# Substitutions in a minibinder for a Phycicoccus PAS domain protein

The target is a PAS domain S-box protein from Phycicoccus sp.

Target sequence: MMPSEKPPFQDMLEAAAHAMVAVDRVGVIRFVNHPMELLFGYDRTELIGQPIELLVPVAVRQAHRELREGHATGVELRTMGSGLTLTGRQQDGTEFPVGISLSPVFDKDLSSVAVVRDLRASHD

Starting binder sequence: SLEKFLEAALKELKKLKKSGKASKKEILTVVQIFFALIAAANDDESLLAEFKTEEDFSKNFSYDNYEKYFKKKSDKEKKLAKEIFKIIKELL

Computed backbone of the complex, before any changes:
Amino acid sequence: MMPSEKPPFQDMLEAAAHAMVAVDRVGVIRFVNHPMELLFGYDRTELIGQPIELLVPVAVRQAHRELREGHATGVELRTMGSGLTLTGRQQDGTEFPVGISLSPVFDKDLSSVAVVRDLRASHD
Amino acid sequence: SLEKFLEAALKELKKLKKSGKASKKEILTVVQIFFALIAAANDDESLLAEFKTEEDFSKNFSYDNYEKYFKKKSDKEKKLAKEIFKIIKELL
């Protein structure tokens, strides 16, 4: 089922070269762009509706959820802020280092947008 | 590519301006996403720290600070960035 109206920033997210994900107030994925699909090896229909913790290793999911929930209680963005380094988990189970830059958004359905960087590419 | 992203951002901002009905929060959401991606493209997260609240945007949004992120970009990308700055300033 497709949303009835797209947010004004969706075309920007789709055009971006960096992987982008948008989540709602309970941490459910609501939008991803094509680079995000490629980075994690999922089709967007497999990601939308899932908790963002799908994309991190099982061992760290509770810690990730707790940090995210602390942020959701009105703590400033800097507690989850830019420069955060995590381990990401692809659909095939491959784990890889990611950099996260998180920005709050003022939207009726979404709470934040994240830029996700593949830190393996730093060896370029 | 950065050029395609800048073109999409410019298009979205022009739509917001033309509609005349976008709320300040809707405008700030688009602006925050734009700056998050510019910061990521430059590996310089200091820009995000300056734009945490609505008041921070009006206080910290300067051409000099913004322009530095495009110093090494193509002429086309610089022109797009300049036009984007103009529209953001008109909307805020």
């Amino acid at each position: 089922m497709m949303p009835s109206e797209k947010p004004p920033f969706q075309d920007m997210l789709e055009a971006a070269a960096h992987a982008m994900v948008a989540v709602d107030r309970v941490g459910v994925i609501r939008f991803v762009n094509h680079p995000m699909e490629l980075l994690f090896g999922y089709d967007r229909t497999e990601l939308i509706g899932q908790p963002i913790e799908l994309l991190v290793p099982v061992a760290v999911r509770q810690a990730h959820r707790e940090l995210r929930e602390g942020h959701a209680t009105g703590v400033e963005l800097r507690t989850m802020g830019s420069g955060l380094t995590l381990t990401g988990r692809q659909q095939d189970g491959t784990e890889f280092p990611v950099g996260i830059s998180l920005s709050p958004v003022f939207d009726k359905d979404l709470s934040s947008v994240a830029v996700v960087r593949d830190l393996r590419a730093s060896h370029d | 590519s950065l050029e395609k992203f800048l073109e999409a951002a410019l298009k979205e901002l022009k739509k917001l301006k033309k509609s005349g009905k976008a709320s300040k929060k809707e405008i700030l959401t688009v602006v925050q996403i734009f700056f998050a991606l510019i910061a990521a493209a430059n590996d310089d997260e200091s820009l995000l720290a300056e734009f945490k609240t609505e008041e921070d945007f009006s206080k910290n949004f300067s051409y000099d600070n913004y322009e530095k992120y495009f110093k090494k970009k193509s002429d086309k990308e610089k022109k797009l960035a300049k036009e984007i700055f103009k529209i953001i300033k008109e909307l805020l």

Every structure described here, and every gain, loss or lack of change in binding, is computed rather than measured.

## Trial 1: A49D

The predicted effect of A49D on binding is neutral. Ala49 lies in the binder's third helix and has no lasting contact with the target. Neither does the aspartate, so the new charge has no evident partner there, and the parent sequence stays as it is.

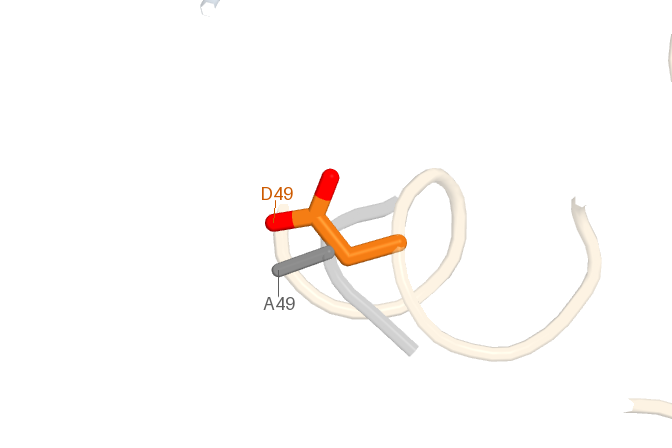
A49D, with no target residue near enough to draw; close-ups show the old side chain in gray, the new one in orange and target residues in blue. Only one of the repeated predictions is pictured each time, with dashes for its possible hydrogen bonds; a bond that most other predictions lack is treated as absent in the text.

## Trial 2: K73R

For K73R, the prediction is improved binding, and the substitution enters the parent sequence. Both lysine and arginine are positively charged, and neither holds a contact with the target from this binder loop. Elsewhere, the binder's Gln32 gains a hydrogen bond to the backbone of target Pro104. Any benefit is presumably indirect, and the contacts do not show how it arises.

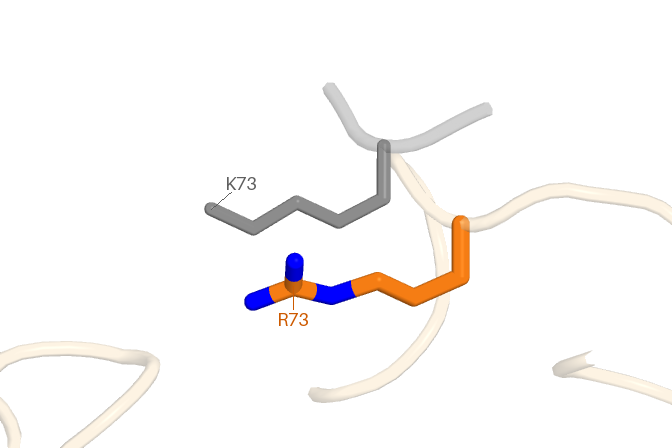
K73R, with no target residue close enough to be shown.

## Trial 3: F57I

Given F57I, predicted binding stays about level, and the parent sequence is retained. Phe57, in a binder loop, rests against the target's Phe106, whereas the smaller isoleucine loses touch with it. The binder's Glu54 also leaves Phe106, and the Gln32 bond to Pro104 disappears. New contacts from binder Phe5 to target Ala16 and binder Leu37 to target His18 may compensate.

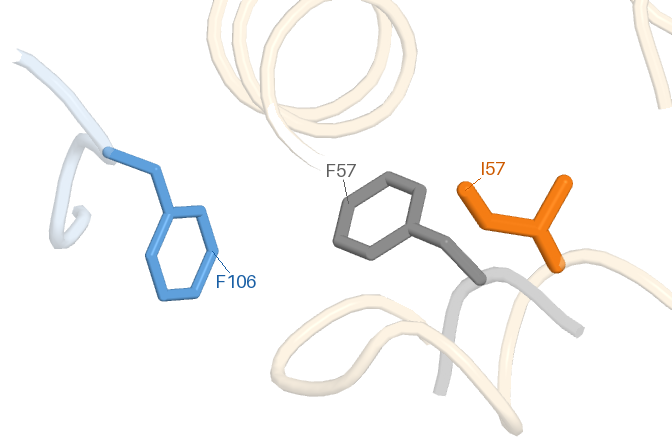
F57I beside target Phe106.

## Trial 4: E12W

If E12W is made, the binder is expected to bind worse, so it is not carried forward. Glu12, in the binder's first helix, lies against target Pro8 and Met12, uncomfortably close to the like charge of Asp11. Tryptophan removes that repulsion but keeps only the Pro8 contact, while binder Leu37 loses target Met20. The indole is probably too bulky to settle against the target's helix.

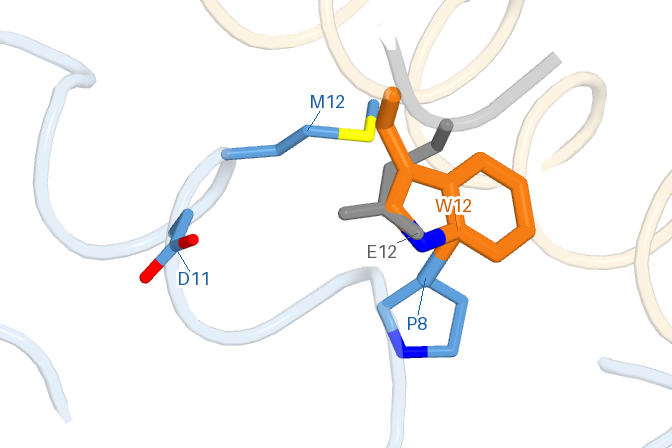
E12W with target Pro8, Asp11 and Met12.

## Trial 5: K52F

K52F is probably a neutral change, according to the prediction. From its binder loop, Lys52 only grazes target Gly81, Leu102, Pro104 and Phe106. Phenylalanine makes firmer contact, with Gly74, Leu77, Arg78 and Pro104, but binder Leu37 loses target Met20 and binder Glu54 loses Phe106. The new packing seems to buy nothing overall, and Lys52 stays.

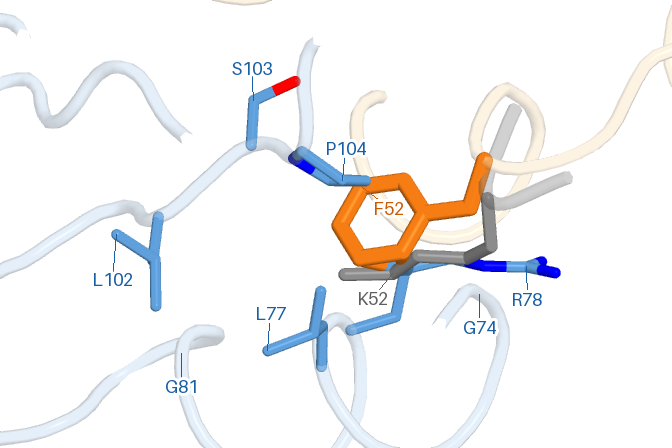
K52F among target residues including Gly74, Leu77, Arg78 and Pro104.

## Trial 6: A8N

For binding to the target, A8N is predicted to be detrimental, and it is dropped. Ala8, in the binder's first helix, fits against target Asp11 and Met12. Asparagine gives up both and meets Ala15 instead. A larger, polar side chain with less taste for helices is plausibly a poor match for this close approach.

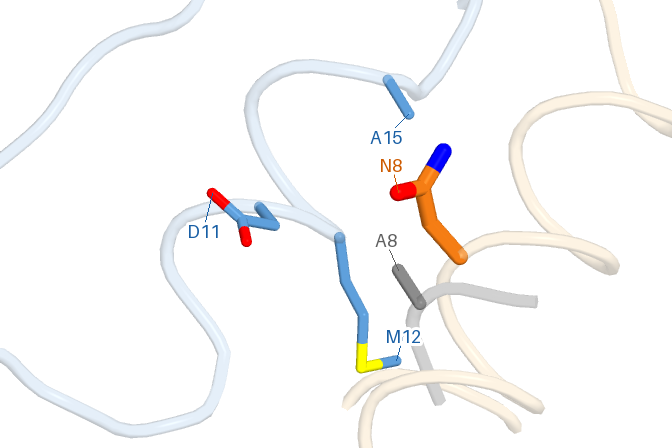
A8N with target Asp11, Met12 and Ala15.

## Trial 7: L37W

The computed effect of L37W is unfavorable, so the parent keeps its leucine. Leu37, in the binder's second helix, sits against target Ala16 and Met20. Tryptophan merely brushes Ala16 and His18 and loses Met20. Although it offers more hydrophobic surface, the rigid ring apparently cannot fit where leucine does.

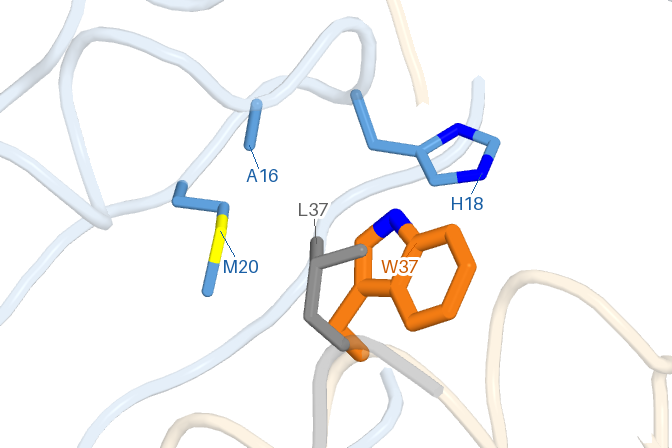
L37W with target Ala16, His18 and Met20.

## Trial 8: E54P

With E54P, the prediction is binding essentially unchanged from the parent sequence, which is kept. Glutamate and proline both touch target Phe106 from this binder loop. That contact seems not to need a carboxylate, and the loop appears to tolerate proline's restricted backbone.

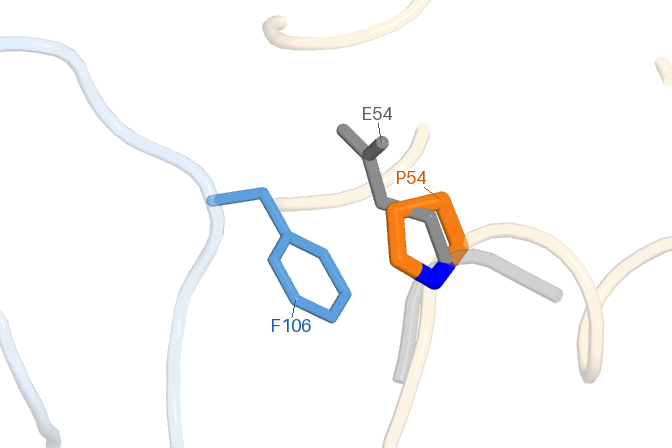
E54P beside target Phe106.

## Trial 9: A40E and E45D

Given A40E and E45D together, predicted binding drops, and neither is kept. In the parent, Ala40 of the second helix touches target His18 and Val115, while Glu45 of the third hydrogen-bonds to target Ser101 and forms a salt bridge with Arg117. Glu40 retains the alanine's contacts and takes over both polar interactions, leaving the shorter Asp45 just within reach of Ser101.

The salt bridge has thus only changed hands, perhaps at the cost of putting a charge beside Val115. The two substitutions' contributions cannot be separated.

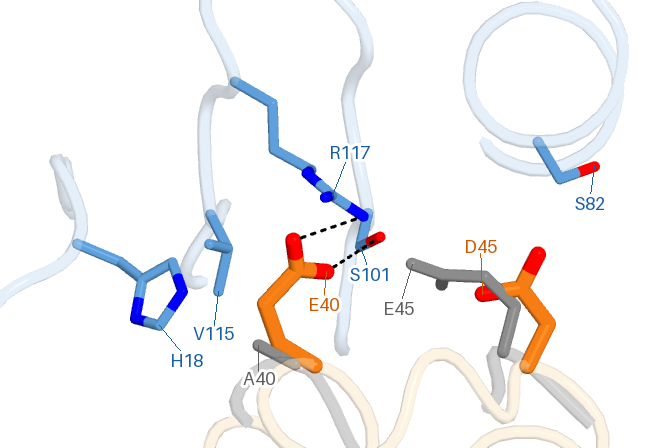
A40E and E45D with target His18, Ser82, Ser101, Val115 and Arg117.

## Trial 10: V30A and L48R

If V30A and L48R are made, the binder is expected to bind less well, and the parent sequence stands. Val30, in the second helix, leans on target Met12, which alanine scarcely reaches. Leu48, in the third, skims target Ser101 and Ser103, whereas arginine finds no stable contact. Binder Ala8 also loses Asp11 and Met12, and the Gln32 bond to Pro104 goes. Thinner cover over Met12 is a reasonable explanation, though either substitution could be responsible.

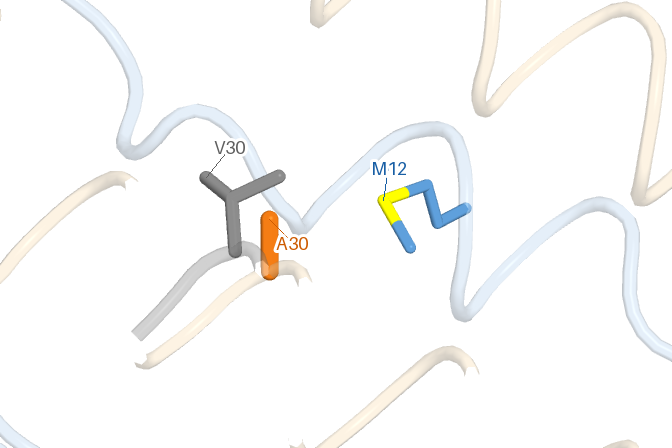
V30A, one of this trial's two substitutions, beside target Met12.

## Trial 11: E45M

E45M is predicted to make little difference and is not adopted. Methionine trades the glutamate's hydrogen bond to target Ser101 and salt bridge with Arg117 for packing against Gly83 and Ser101. Those polar interactions may therefore be worth little, as often happens when water competes for the same groups.

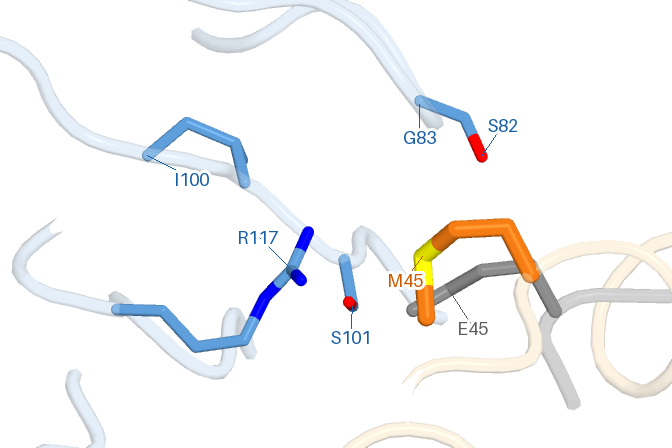
E45M with target residues including Gly83, Ser101 and Arg117.

## Trial 12: I33D

For predicted binding, I33D is severely detrimental, and it is discarded. Ile33 projects from the binder's second helix into a hydrophobic patch formed by target Phe9, Met12, Leu13 and Val113. With aspartate, the binder cannot be placed on the target with any confidence, so there are no new contacts to describe. The likely cause is the loss of central packing combined with the cost of burying an unpaired charge.

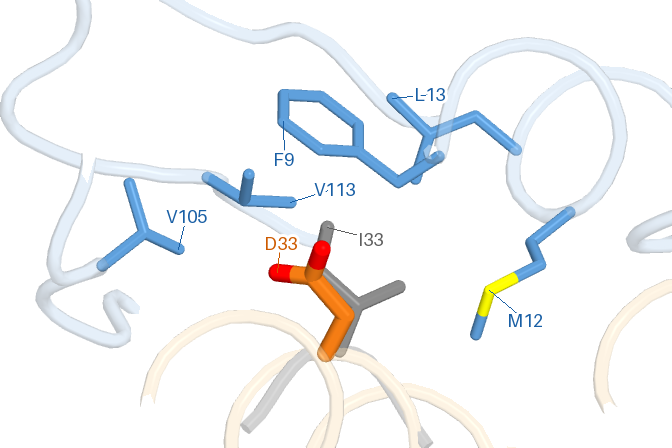
I33D laid onto the parent's pose, with target Phe9, Met12, Leu13, Val105 and Val113.

## Trial 13: E45P

The predicted effect of E45P is favorable, and it joins K73R in the parent sequence. Proline gives up the interactions with target Ser101 and Arg117 and makes no firm contact of its own in this variant. Binder Phe5, Leu37 and Leu48 gain contacts with target Ala16, His18 and Ser101, respectively, but the same gains accompany E12W and K52F without a predicted improvement.

Since methionine is neutral here, removing the charge is not enough. Proline may instead stiffen the backbone at this point in the third helix in a useful way.

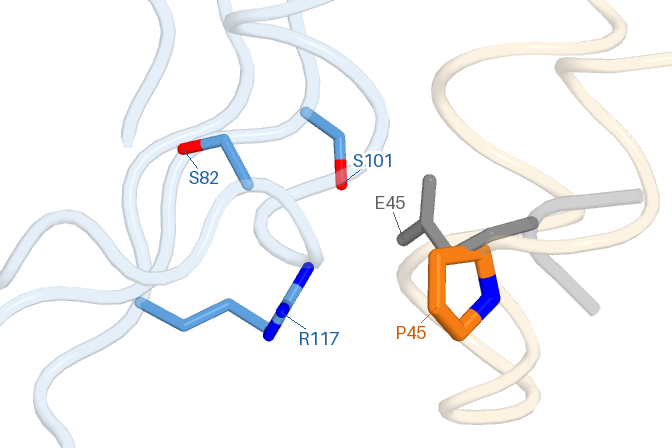
E45P with target Ser82, Ser101 and Arg117.

## Trial 14: K11N and E12A

For K11N with E12A, the prediction is better binding than the parent's, and both are carried forward. Position 11, in the binder's first helix, makes no sustained target contact as lysine or asparagine. Ala12 preserves the glutamate's contacts with target Pro8 and Met12, and binder Thr29 gains packing against target Asp107.

Alanine removes an acid from the neighborhood of target Asp11 without tryptophan's bulk, which could explain the result. Neither substitution is tested alone, however, so the credit belongs to the pair.

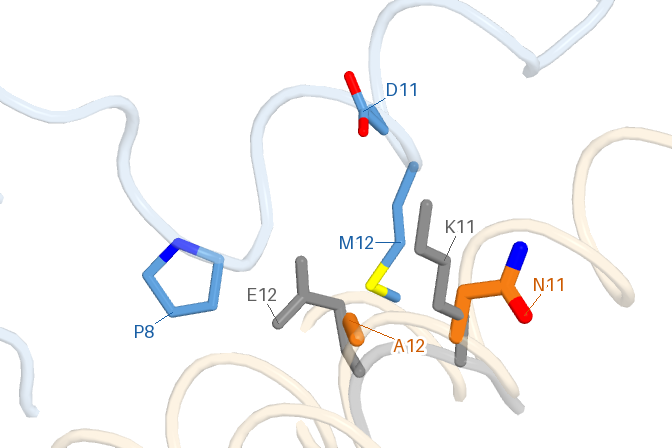
K11N and E12A with target Pro8, Asp11 and Met12.

## Trial 15: L37E

Given L37E, modelled binding weakens, and Leu37 stays. Glutamate keeps the leucine's contacts with target Ala16, His18 and Met20, and adds hydrogen bonds to His18 and the Ala17 backbone. These probably fail to repay the cost of stripping water from a carboxylate in a largely nonpolar site. Binder Thr29 also lets go of Asp107, bonding to the Phe106 backbone instead, and Gln32 loses its bond to Pro104.

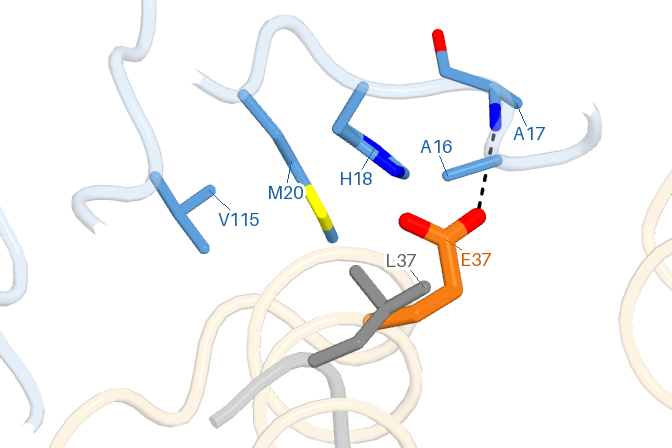
L37E with target Ala16, Ala17, His18, Met20 and Val115.

## Trial 16: F5L

If F5L is made, the binder is predicted to hold the target less well, so it is set aside. Phe5, in the first helix, spans target Met12 and Ala16, while leucine reaches only Met12. Binder Leu37 gains Met12 but loses His18, and binder Lys25 loses Phe106. The aromatic ring's breadth seems to matter here, beyond hydrophobicity alone.

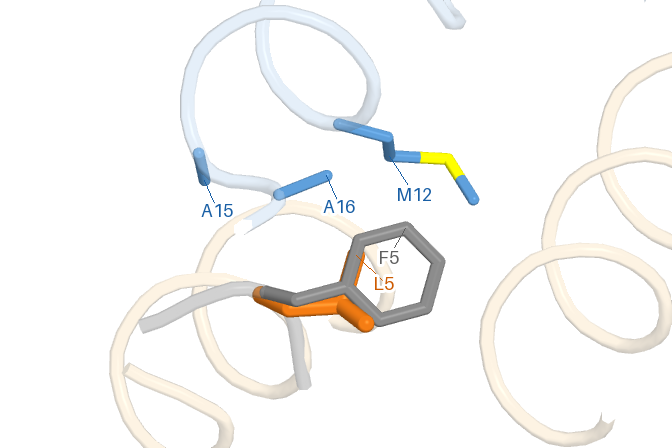
F5L with target Met12, Ala15 and Ala16.

## Trial 17: F57I

On the current parent sequence, F57I is predicted to give a worse binder, and it is not kept. Isoleucine touches target Phe106 just as phenylalanine does, and nothing else shifts, so the contacts do not explain the result. The same substitution is neutral in trial 3, which suggests that its tolerance depends on the surrounding sequence.

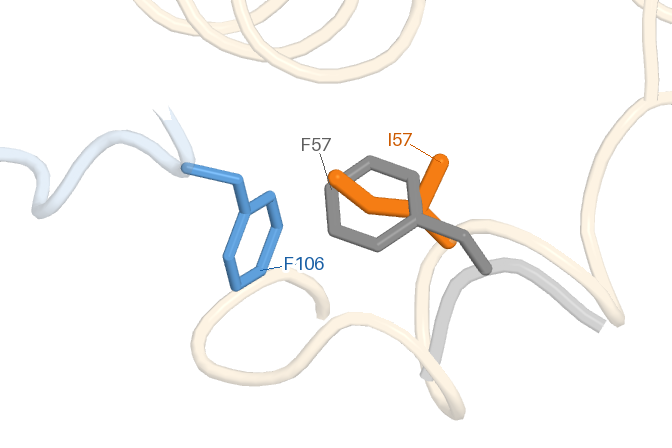
F57I on the updated parent, beside target Phe106.

## Trial 18: F34T

For binding to the target, F34T is computed to be harmful, and the parent sequence is unchanged. In the second helix, both phenylalanine and threonine make only glancing contact with target Met12. Further off, binder Thr29 trades its hold on Asp107 for a hydrogen bond to the Phe106 backbone, and binder Phe57 loses Phe106. Phe34 may support the binder's own fold, which a small, beta-branched polar residue would do less well.

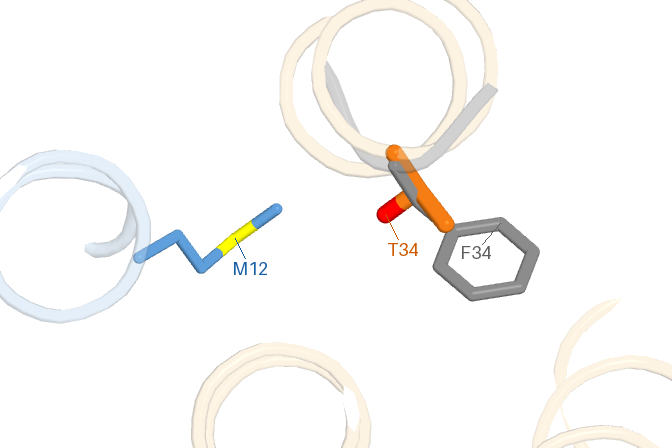
F34T beside target Met12.

## The final design and what the target asks for

The best design carries K11N, E12A, E45P and K73R. It is predicted to bind far better than the starting sequence, with a confidently modelled interface.

Final binder sequence: SLEKFLEAALNALKKLKKSGKASKKEILTVVQIFFALIAAANDDPSLLAEFKTEEDFSKNFSYDNYEKYFKKRSDKEKKLAKEIFKIIKELL

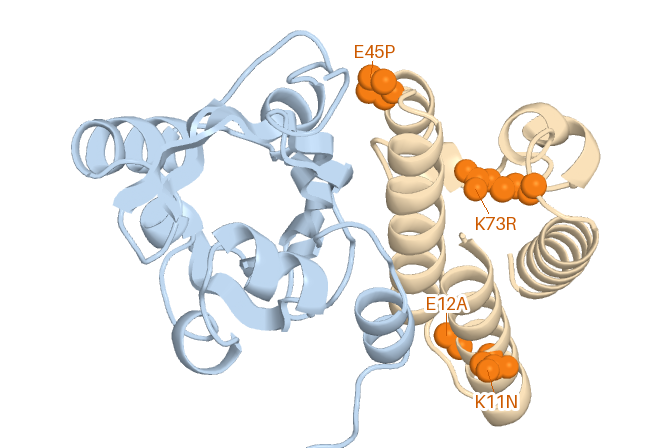
The final complex, with the target in pale blue, the binder in pale orange and side chains that differ from the start as orange spheres.

The predictions favor well-fitted hydrophobic cover for the target's Phe9, Met12, Ala16, Met20 and Val113. Binder Ile33 is central, flanked by a medium aliphatic side chain at 37 and a broad aromatic one at 5. Val30 and Phe34 are worth preserving, although the evidence for Val30 comes from a paired substitution. Where the first helix passes target Pro8, Asp11 and Met12, small residues are favored: alanine at 8 and, as tested alongside Asn11, at 12.

Along the target's Pro104 to Asp107 stretch, binder Thr29 and Gln32 supply neutral polar groups that hydrogen-bond to the backbone. Lys25, Leu28, Glu54 and Phe57 surround target Phe106, with phenylalanine the safer choice at 57. The predictions also favor proline at 45 and arginine at 73, probably for indirect reasons, and a salt bridge to target Arg117 appears dispensable.

They argue against acids at binder positions 33 and 37, tryptophan at 12 or 37, and asparagine at 8. Extra hydrogen bonds or peripheral packing bring no predicted gain in the variants that also disturb the fit over the hydrophobic patch.